# Mutating a nanobody against an ArsR-type helix-turn-helix protein

The starting design is a 123-residue nanobody set against the loops, helices and strands of an HTH arsR-type domain-containing protein from Candidatus Bathyarchaeota.

Target sequence: MRKVRNVKTGLKARTKILFALEKESYNALFLSNISSLSYSVVLYHLNLLKKENIVKRGRKRPYYWLLTGIGQKKLIP

Starting nanobody: QVQLQESGGGLVQAGGSLRLSCTTSGLTLSRYILSWFRQAPGEEREFVGAIDGGGGNTDYADSVKGRFTISRDNAKNTFYLQMNSLKTEDTAVYYCAANGPVPRGELEPYYYWGQGTQVTVSS

Folding the sequences together gives this model.
């Protein structure tokens, strides 16, 4: 019950971030603004997606995030 | 044409405060990430902090967190760096910068840069 609700909520936030990154690479500050998610929530999901190799982070601050080739394949065709 | 110009640099004693301004032209600030960087002699340019010109969210380097505050006034096309509790290690040339969205698949923003303003913190 809790796990199903958390997964659905996480998929909604995750989907917002992925669709934004499908269009352009963004800094997490901007992602927070356009997604209406808090900065900490955005970073949480970005780091999970990074562990899955779905997104990559730039090496220098301010960090930009991009959707990888693997990540592009995970979006609905 | 896009232009950025810093002002407000100078000499200040340790523990003191200073406010830098970055006046911009040719930008709609709400569409940009607005940043401050600094560079001490012989060092690489270092990120200080950034503000989302639209939403106002901020991020800071650990070395300045709690002492420095970034703000903006979109009506005046100007953004600011308030520096409090200054230390000698804050001595550097300070640069303002702005960048828009980065193309999909890329991680390197195109920055518009100011000319730099010297901040010197004496003991």

Every structure and outcome here is a computed prediction, and none is measured. Residues are numbered sequentially along each chain, without an antibody numbering scheme.

CDR3 makes much of the interface. Its Val102 pairs backbone to backbone with target Ser25, while its Asn99, Leu107 and Pro109 gather around target Tyr64. In CDR2, Asp52, Asn57 and Asp59 all rest against target Leu29 and make polar contacts with target Asn33, Ser32 and Arg61, respectively. Framework residues Phe47 and Tyr60 also meet that arginine.

Each mutant is built on, and compared with, the best design so far, which we call the template.

## N57R

I'd call N57R a loser for predicted binding. In CDR2, Asn57 lies against target Leu29 and hydrogen-bonds to target Ser32. With arginine there, the nanobody has no reliable placement. A short amide may suit the distance to the serine better than a long, charged side chain does.

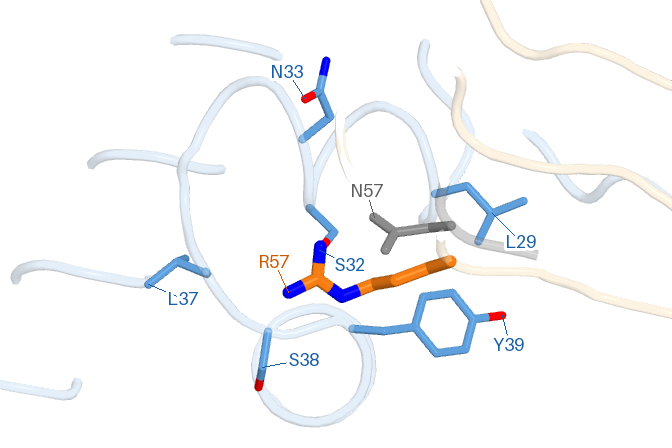
N57R near target Leu29, Ser32 and Asn33, with the old side chain in gray, the new one in orange and target residues in blue. Only one of the repeated predictions is pictured each time, with dashes for its possible hydrogen bonds; some don't hold up in repeat predictions, and the text doesn't count them.

## D59T

When D59T is modeled, the stability of the complex is essentially unaffected. Asp59 of CDR2 forms a salt bridge with target Arg61. Threonine replaces this with a hydrogen bond, stays against target Leu29 and also touches target Tyr39. A small polar group can apparently stand in for the charge. With nothing gained, the template keeps aspartate.

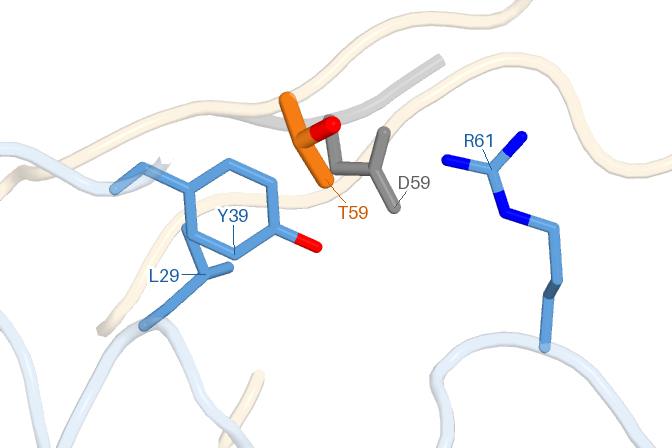
D59T with target Leu29, Tyr39 and Arg61.

## L29F

The L29F mutant is a keeper, predicted to bind the target better. This is the nanobody's own Leu29, in CDR1, and neither it nor the phenylalanine makes a consistent contact with the target. The ring might help shape the loop, but the contacts do not explain the gain. L29F joins the template.

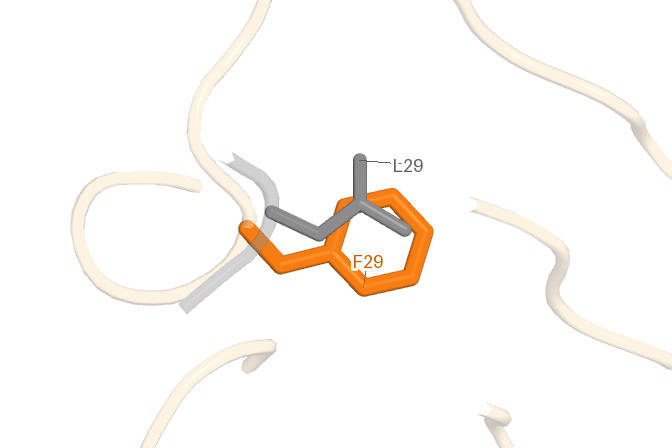
L29F in the nanobody, with no target residue close enough to draw.

## N99H

Following N99H, this binder is expected to hold the target less tightly. Asn99, early in CDR3, touches target Tyr64 and hydrogen-bonds to it. The histidine mutant yields no dependable pose. Histidine can form hydrogen bonds too, so the difficulty may lie in fitting its larger ring among this template's side chains.

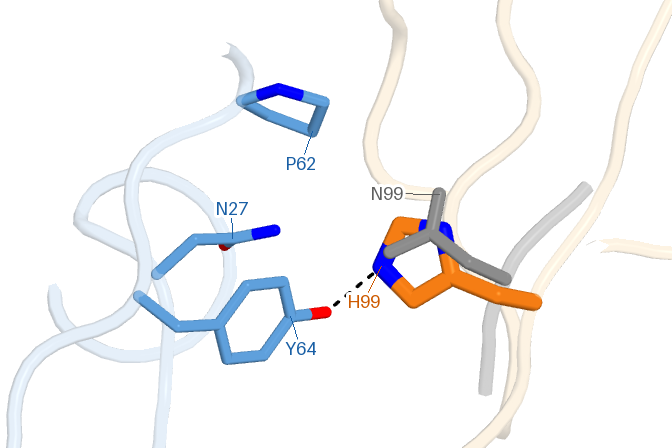
N99H with target Asn27, Pro62 and Tyr64.

## T58W

The modeled interaction of the T58W mutant loses strength against the template. Thr58 in CDR2 only grazes target Leu29, and tryptophan leaves the docking uncertain. There is little direct contact to lose, so the indole may instead disturb the neighboring binder residues Asn57 and Asp59, which both engage the target.

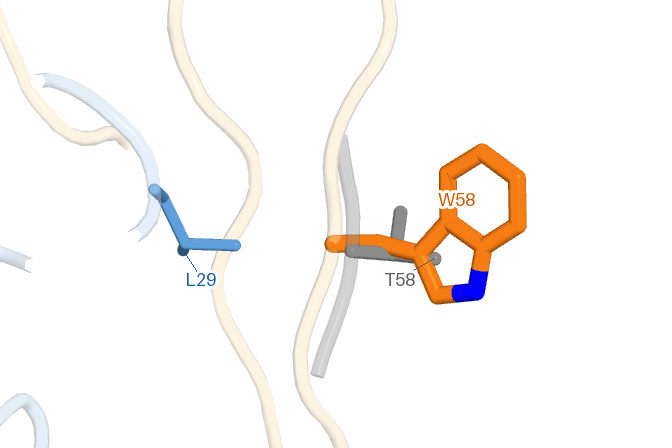
T58W beside target Leu29.

## P109E

The P109E mutant probably binds less strongly, according to the prediction. Pro109 in CDR3 leans on target Tyr64, whereas the glutamate mutant finds no convincing placement. Proline offers the aromatic ring a nonpolar surface and restricts the loop's backbone. A flexible, charged residue plausibly gives up both benefits.

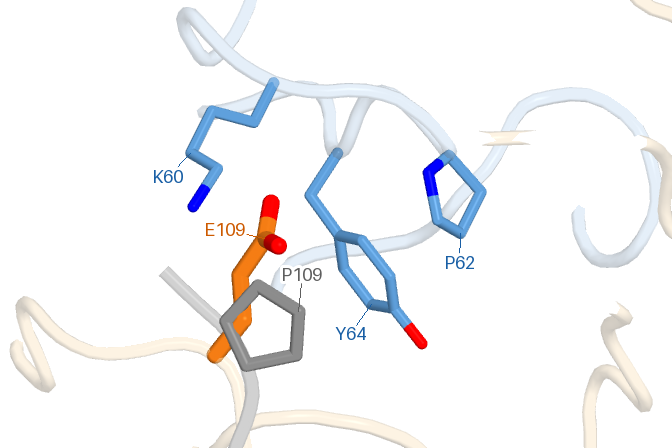
P109E with target Lys60, Pro62 and Tyr64.

## S35W

I'd call S35W a heavy loser for predicted binding. Ser35, at the end of CDR1, just brushes target Pro62, and with tryptophan no trustworthy complex emerges. A faint contact need not mean there is room to spare: the serine may occupy a space far too small for an indole.

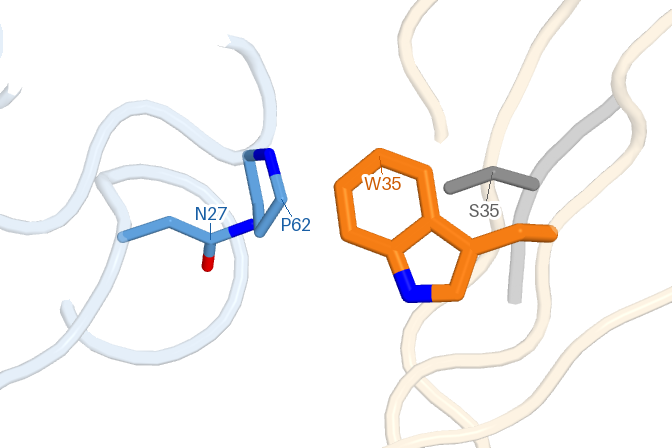
S35W with target Asn27 and Pro62.

## D59W

When D59W is modeled, the complex is strongly destabilized. In this template, Asp59 touches target Leu29, hydrogen-bonds to target Tyr39 and pairs with target Arg61. The tryptophan mutant cannot be placed with confidence. Threonine is tolerated here, so the likely problem goes beyond lost charge to added bulk and the lack of an oxygen for the arginine.

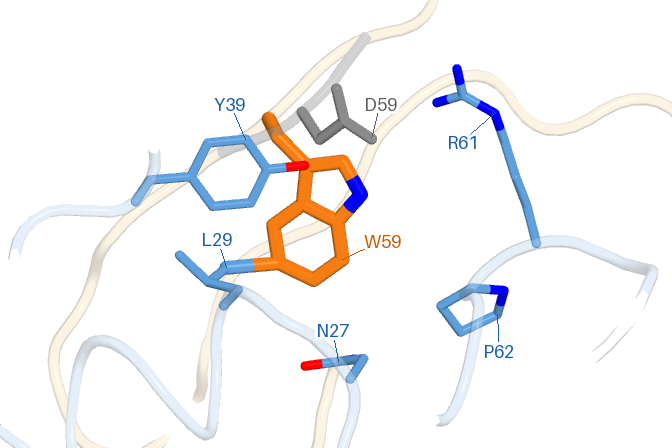
D59W among target Leu29, Tyr39, Arg61 and Pro62.

## R31H

The R31H mutant is one to drop, with worse predicted binding. Arg31 in CDR1 forms a salt bridge with target Glu24, and the mutant has no well-defined pose. Histidine is shorter and mostly uncharged at neutral pH, which presumably makes it a poorer partner for the glutamate.

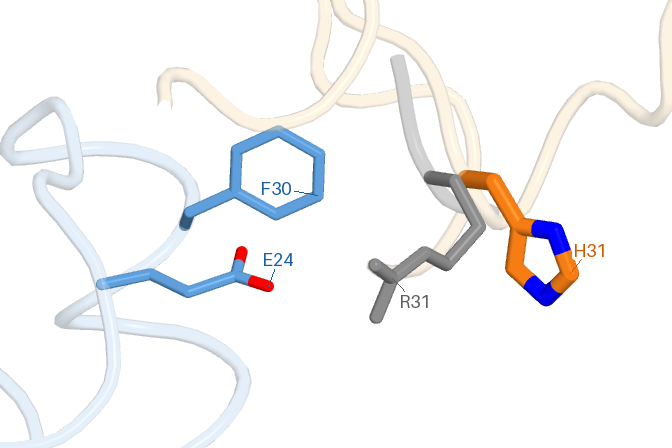
R31H with target Glu24 and Phe30.

## L107S

Following L107S, this binder is expected to bind far less tightly. Leu107 of CDR3 nestles against two stretches of the target, Lys56 to Gly58 and Tyr64 to Leu66. With serine, the docking becomes unreliable. A small hydroxyl group probably cannot replace the nonpolar surface that leucine buries across this patch.

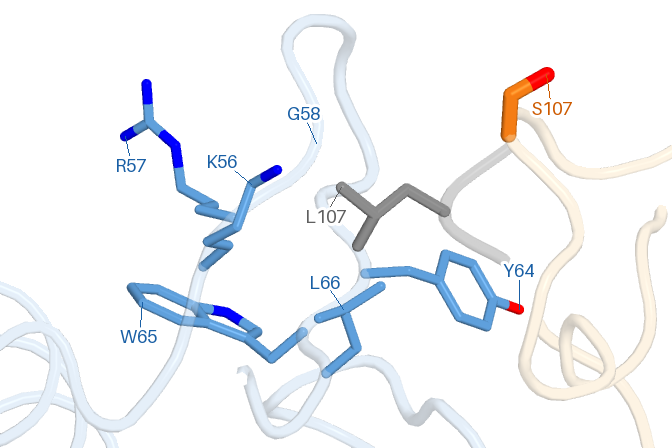
L107S laid onto the earlier design's pose, with target Lys56 to Gly58 and Tyr64 to Leu66.

## I33K

The computed interaction of the I33K mutant is weaker than the template's. Ile33 in CDR1 sits against target Asn27 and Pro62, and lysine leaves the complex without a settled arrangement. Its long chain may be hard to accommodate, and partly burying its charge would be costly.

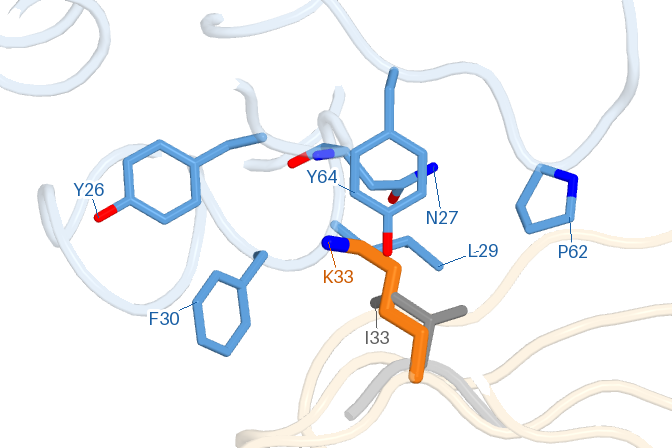
I33K laid onto the earlier design's pose, near target Asn27, Pro62 and Tyr64.

## I33T

The I33T mutant probably binds more strongly, by the model's estimate. Threonine keeps isoleucine's contact with target Pro62 and turns simple packing against target Asn27 into a hydrogen bond. Unlike lysine, it is compact and uncharged, and it seems to put a polar group within easy reach of the amide. The template becomes L29F/I33T.

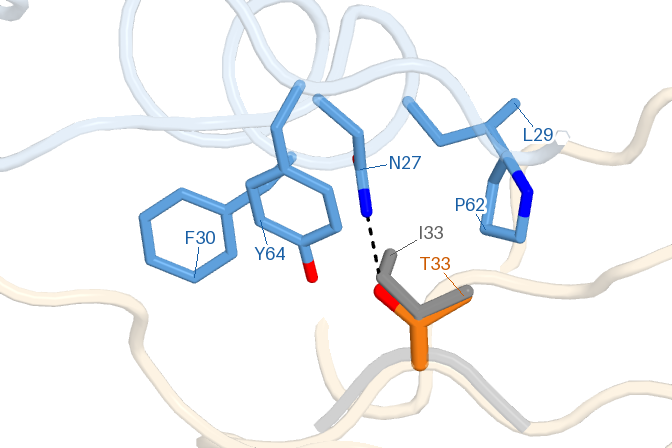
I33T with target Asn27, Pro62 and Tyr64.

## D52S

I'd call D52S a loser for modeled binding. Asp52 in CDR2 contacts target Leu29 and Phe30 and hydrogen-bonds to target Asn33. Serine retains only the leucine contact, probably because it is too short to reach the others. Binder Arg31 picks up a salt bridge to target Glu24 that the current template lacks, but this does not make up the loss.

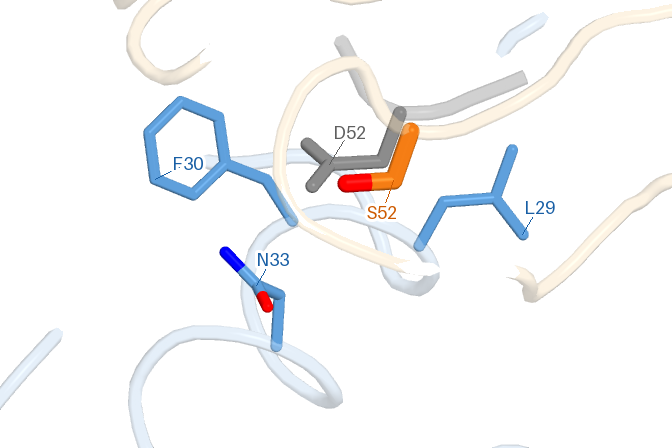
D52S with target Leu29, Phe30 and Asn33.

## D59V

When D59V is modeled, the complex is destabilized. Where Asp59 engages target Leu29, Tyr39 and Arg61, valine meets target Tyr26 and Phe30, implying that the nanobody has shifted. Binder Tyr60 loses its backbone hydrogen bond to target Arg61, and binder Leu107 loses touch with target Lys56.

Valine has nearly the shape of the tolerated threonine but lacks its hydroxyl. Although the templates differ, the comparison suggests that this position needs a hydrogen-bonding oxygen.

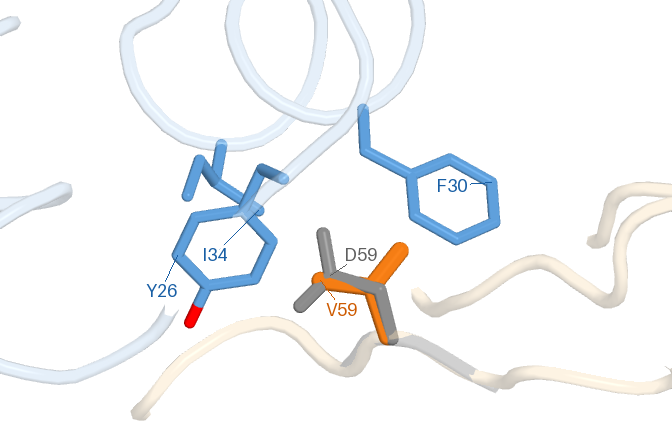
D59V with the old binder laid onto the new pose, near target Tyr26, Phe30 and Ile34.

## L107G

The L107G mutant is one to discard, as it is predicted to bind worse. Glycine makes no lasting contact in place of leucine's broad packing. Elsewhere, binder Val102 no longer lies against target Ser25, binder Glu106 loses its backbone hydrogen bond to that serine, and binder Asp59 loses its packing with target Tyr39. A new backbone hydrogen bond between binder Arg104 and target Lys23 does not compensate. Leucine appears to hold the surrounding loop in position.

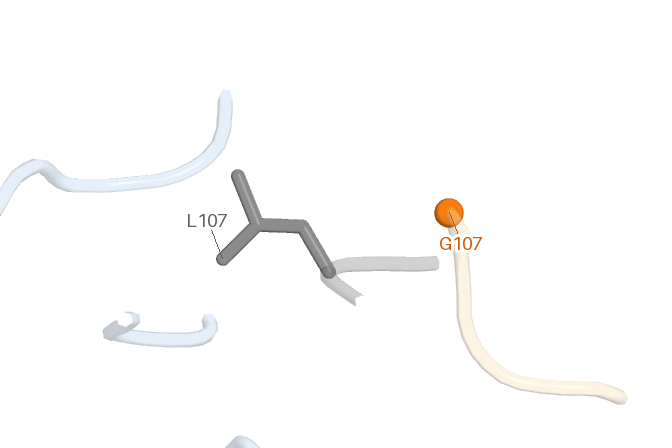
L107G with the old binder laid onto the new pose and no target residue close enough to draw.

## N99H on the L29F/I33T template

Following N99H, this binder is now expected to bind more tightly. Histidine preserves asparagine's hydrogen bond to target Tyr64 and adds packing against that tyrosine and target Pro62. The gain comes despite binder Tyr111 losing a hydrogen bond to the backbone of target Arg61.

The same mutation is unfavorable on the earlier template, which differs only at position 33. Binder residues 33 and 99 both lie near target Pro62, so the smaller threonine may leave room for the ring. The template becomes L29F/I33T/N99H.

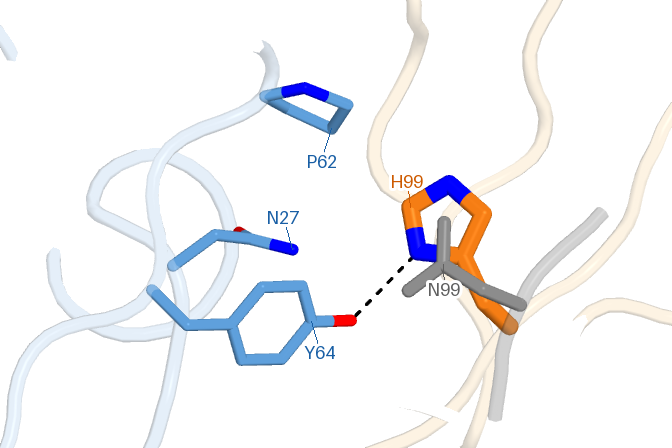
N99H on the L29F/I33T template, with target Asn27, Pro62 and Tyr64.

## G100D

The predicted interaction of the G100D mutant loses strength against the template. This CDR3 position keeps its backbone hydrogen bond to target Tyr64, but its neighbors rearrange. Binder His99 switches its hydrogen bond from target Tyr64 to target Asn27. Binder Pro101 gains a backbone hydrogen bond with that asparagine and cedes its contact with target Glu24 to binder Val102. In CDR2, Asp52 stops packing against target Asn33. Glycine may permit a loop shape that aspartate distorts.

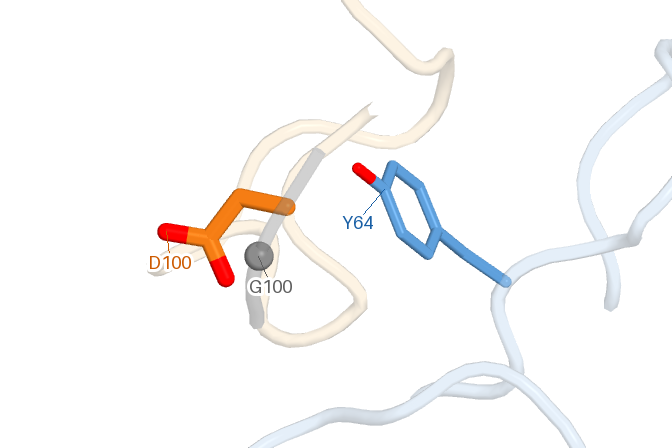
G100D beside target Tyr64.

## L107R

The L107R mutant is predicted to bind far less strongly. Arginine makes no steady contact in place of leucine's hold on the patch around target Trp65, and binder Glu106 loses its backbone hydrogen bond to target Ser25. Taken with serine and glycine, this suggests that size alone is insufficient and that the site prefers nonpolar bulk.

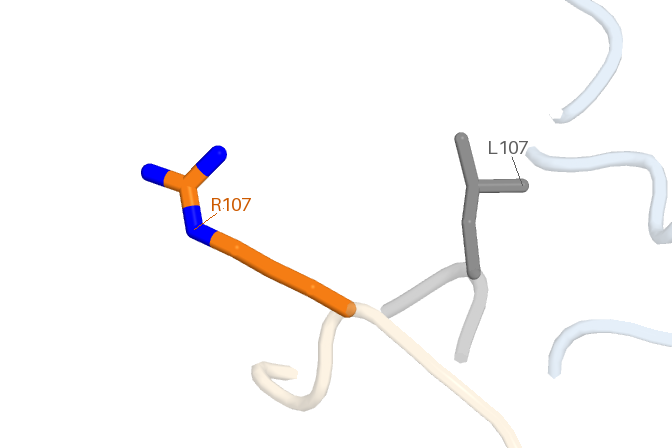
L107R with the old binder laid onto the new pose and no target residue near enough to show.

## The final design: L29F/I33T/N99H

The best design overall carries L29F/I33T/N99H. It is predicted to bind far better than the starting nanobody, with moderate confidence in the modeled interface.

Final sequence: QVQLQESGGGLVQAGGSLRLSCTTSGLTFSRYTLSWFRQAPGEEREFVGAIDGGGGNTDYADSVKGRFTISRDNAKNTFYLQMNSLKTEDTAVYYCAAHGPVPRGELEPYYYWGQGTQVTVSS

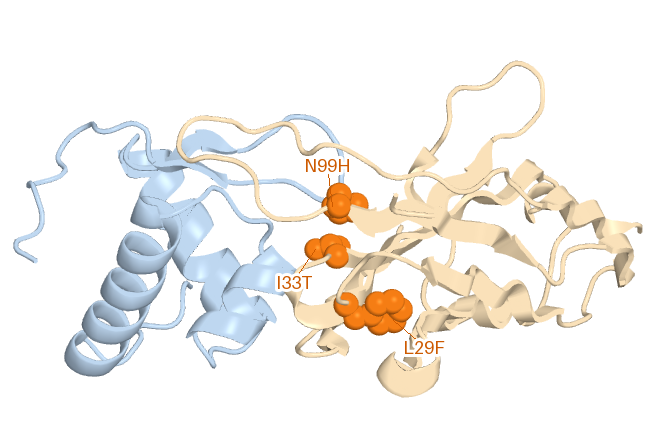
The whole final complex, with the target in pale blue, the binder in pale orange and the L29F/I33T/N99H side chains as orange spheres.

## What this target wants from a binder

The predictions favor a CDR3 fitted around target Tyr64, with glycine at binder position 100, proline at 109 and a hydrophobic leucine at 107 reaching the adjoining strands. Backbone hydrogen bonds tie this loop to target Ser25. In CDR1, they favor a small, polar threonine at 33 facing target Asn27, and histidine at binder position 99 helps only once that threonine is present. Binder Phe29 helps without a steady contact, and arginine is preferred to histidine at 31.

In CDR2, the predictions favor short polar side chains around target Leu29: Asp52 for target Asn33, Asn57 for target Ser32, and aspartate or threonine at 59 for target Arg61.

The changes to avoid in the binder, as modeled, are tryptophan at 35, 58 or 59, long positive side chains at 33, 57 or 107, and acidic ones at 100 or 109. The predictions also disfavor shrinking Asp52 or Leu107, or making position 59 nonpolar.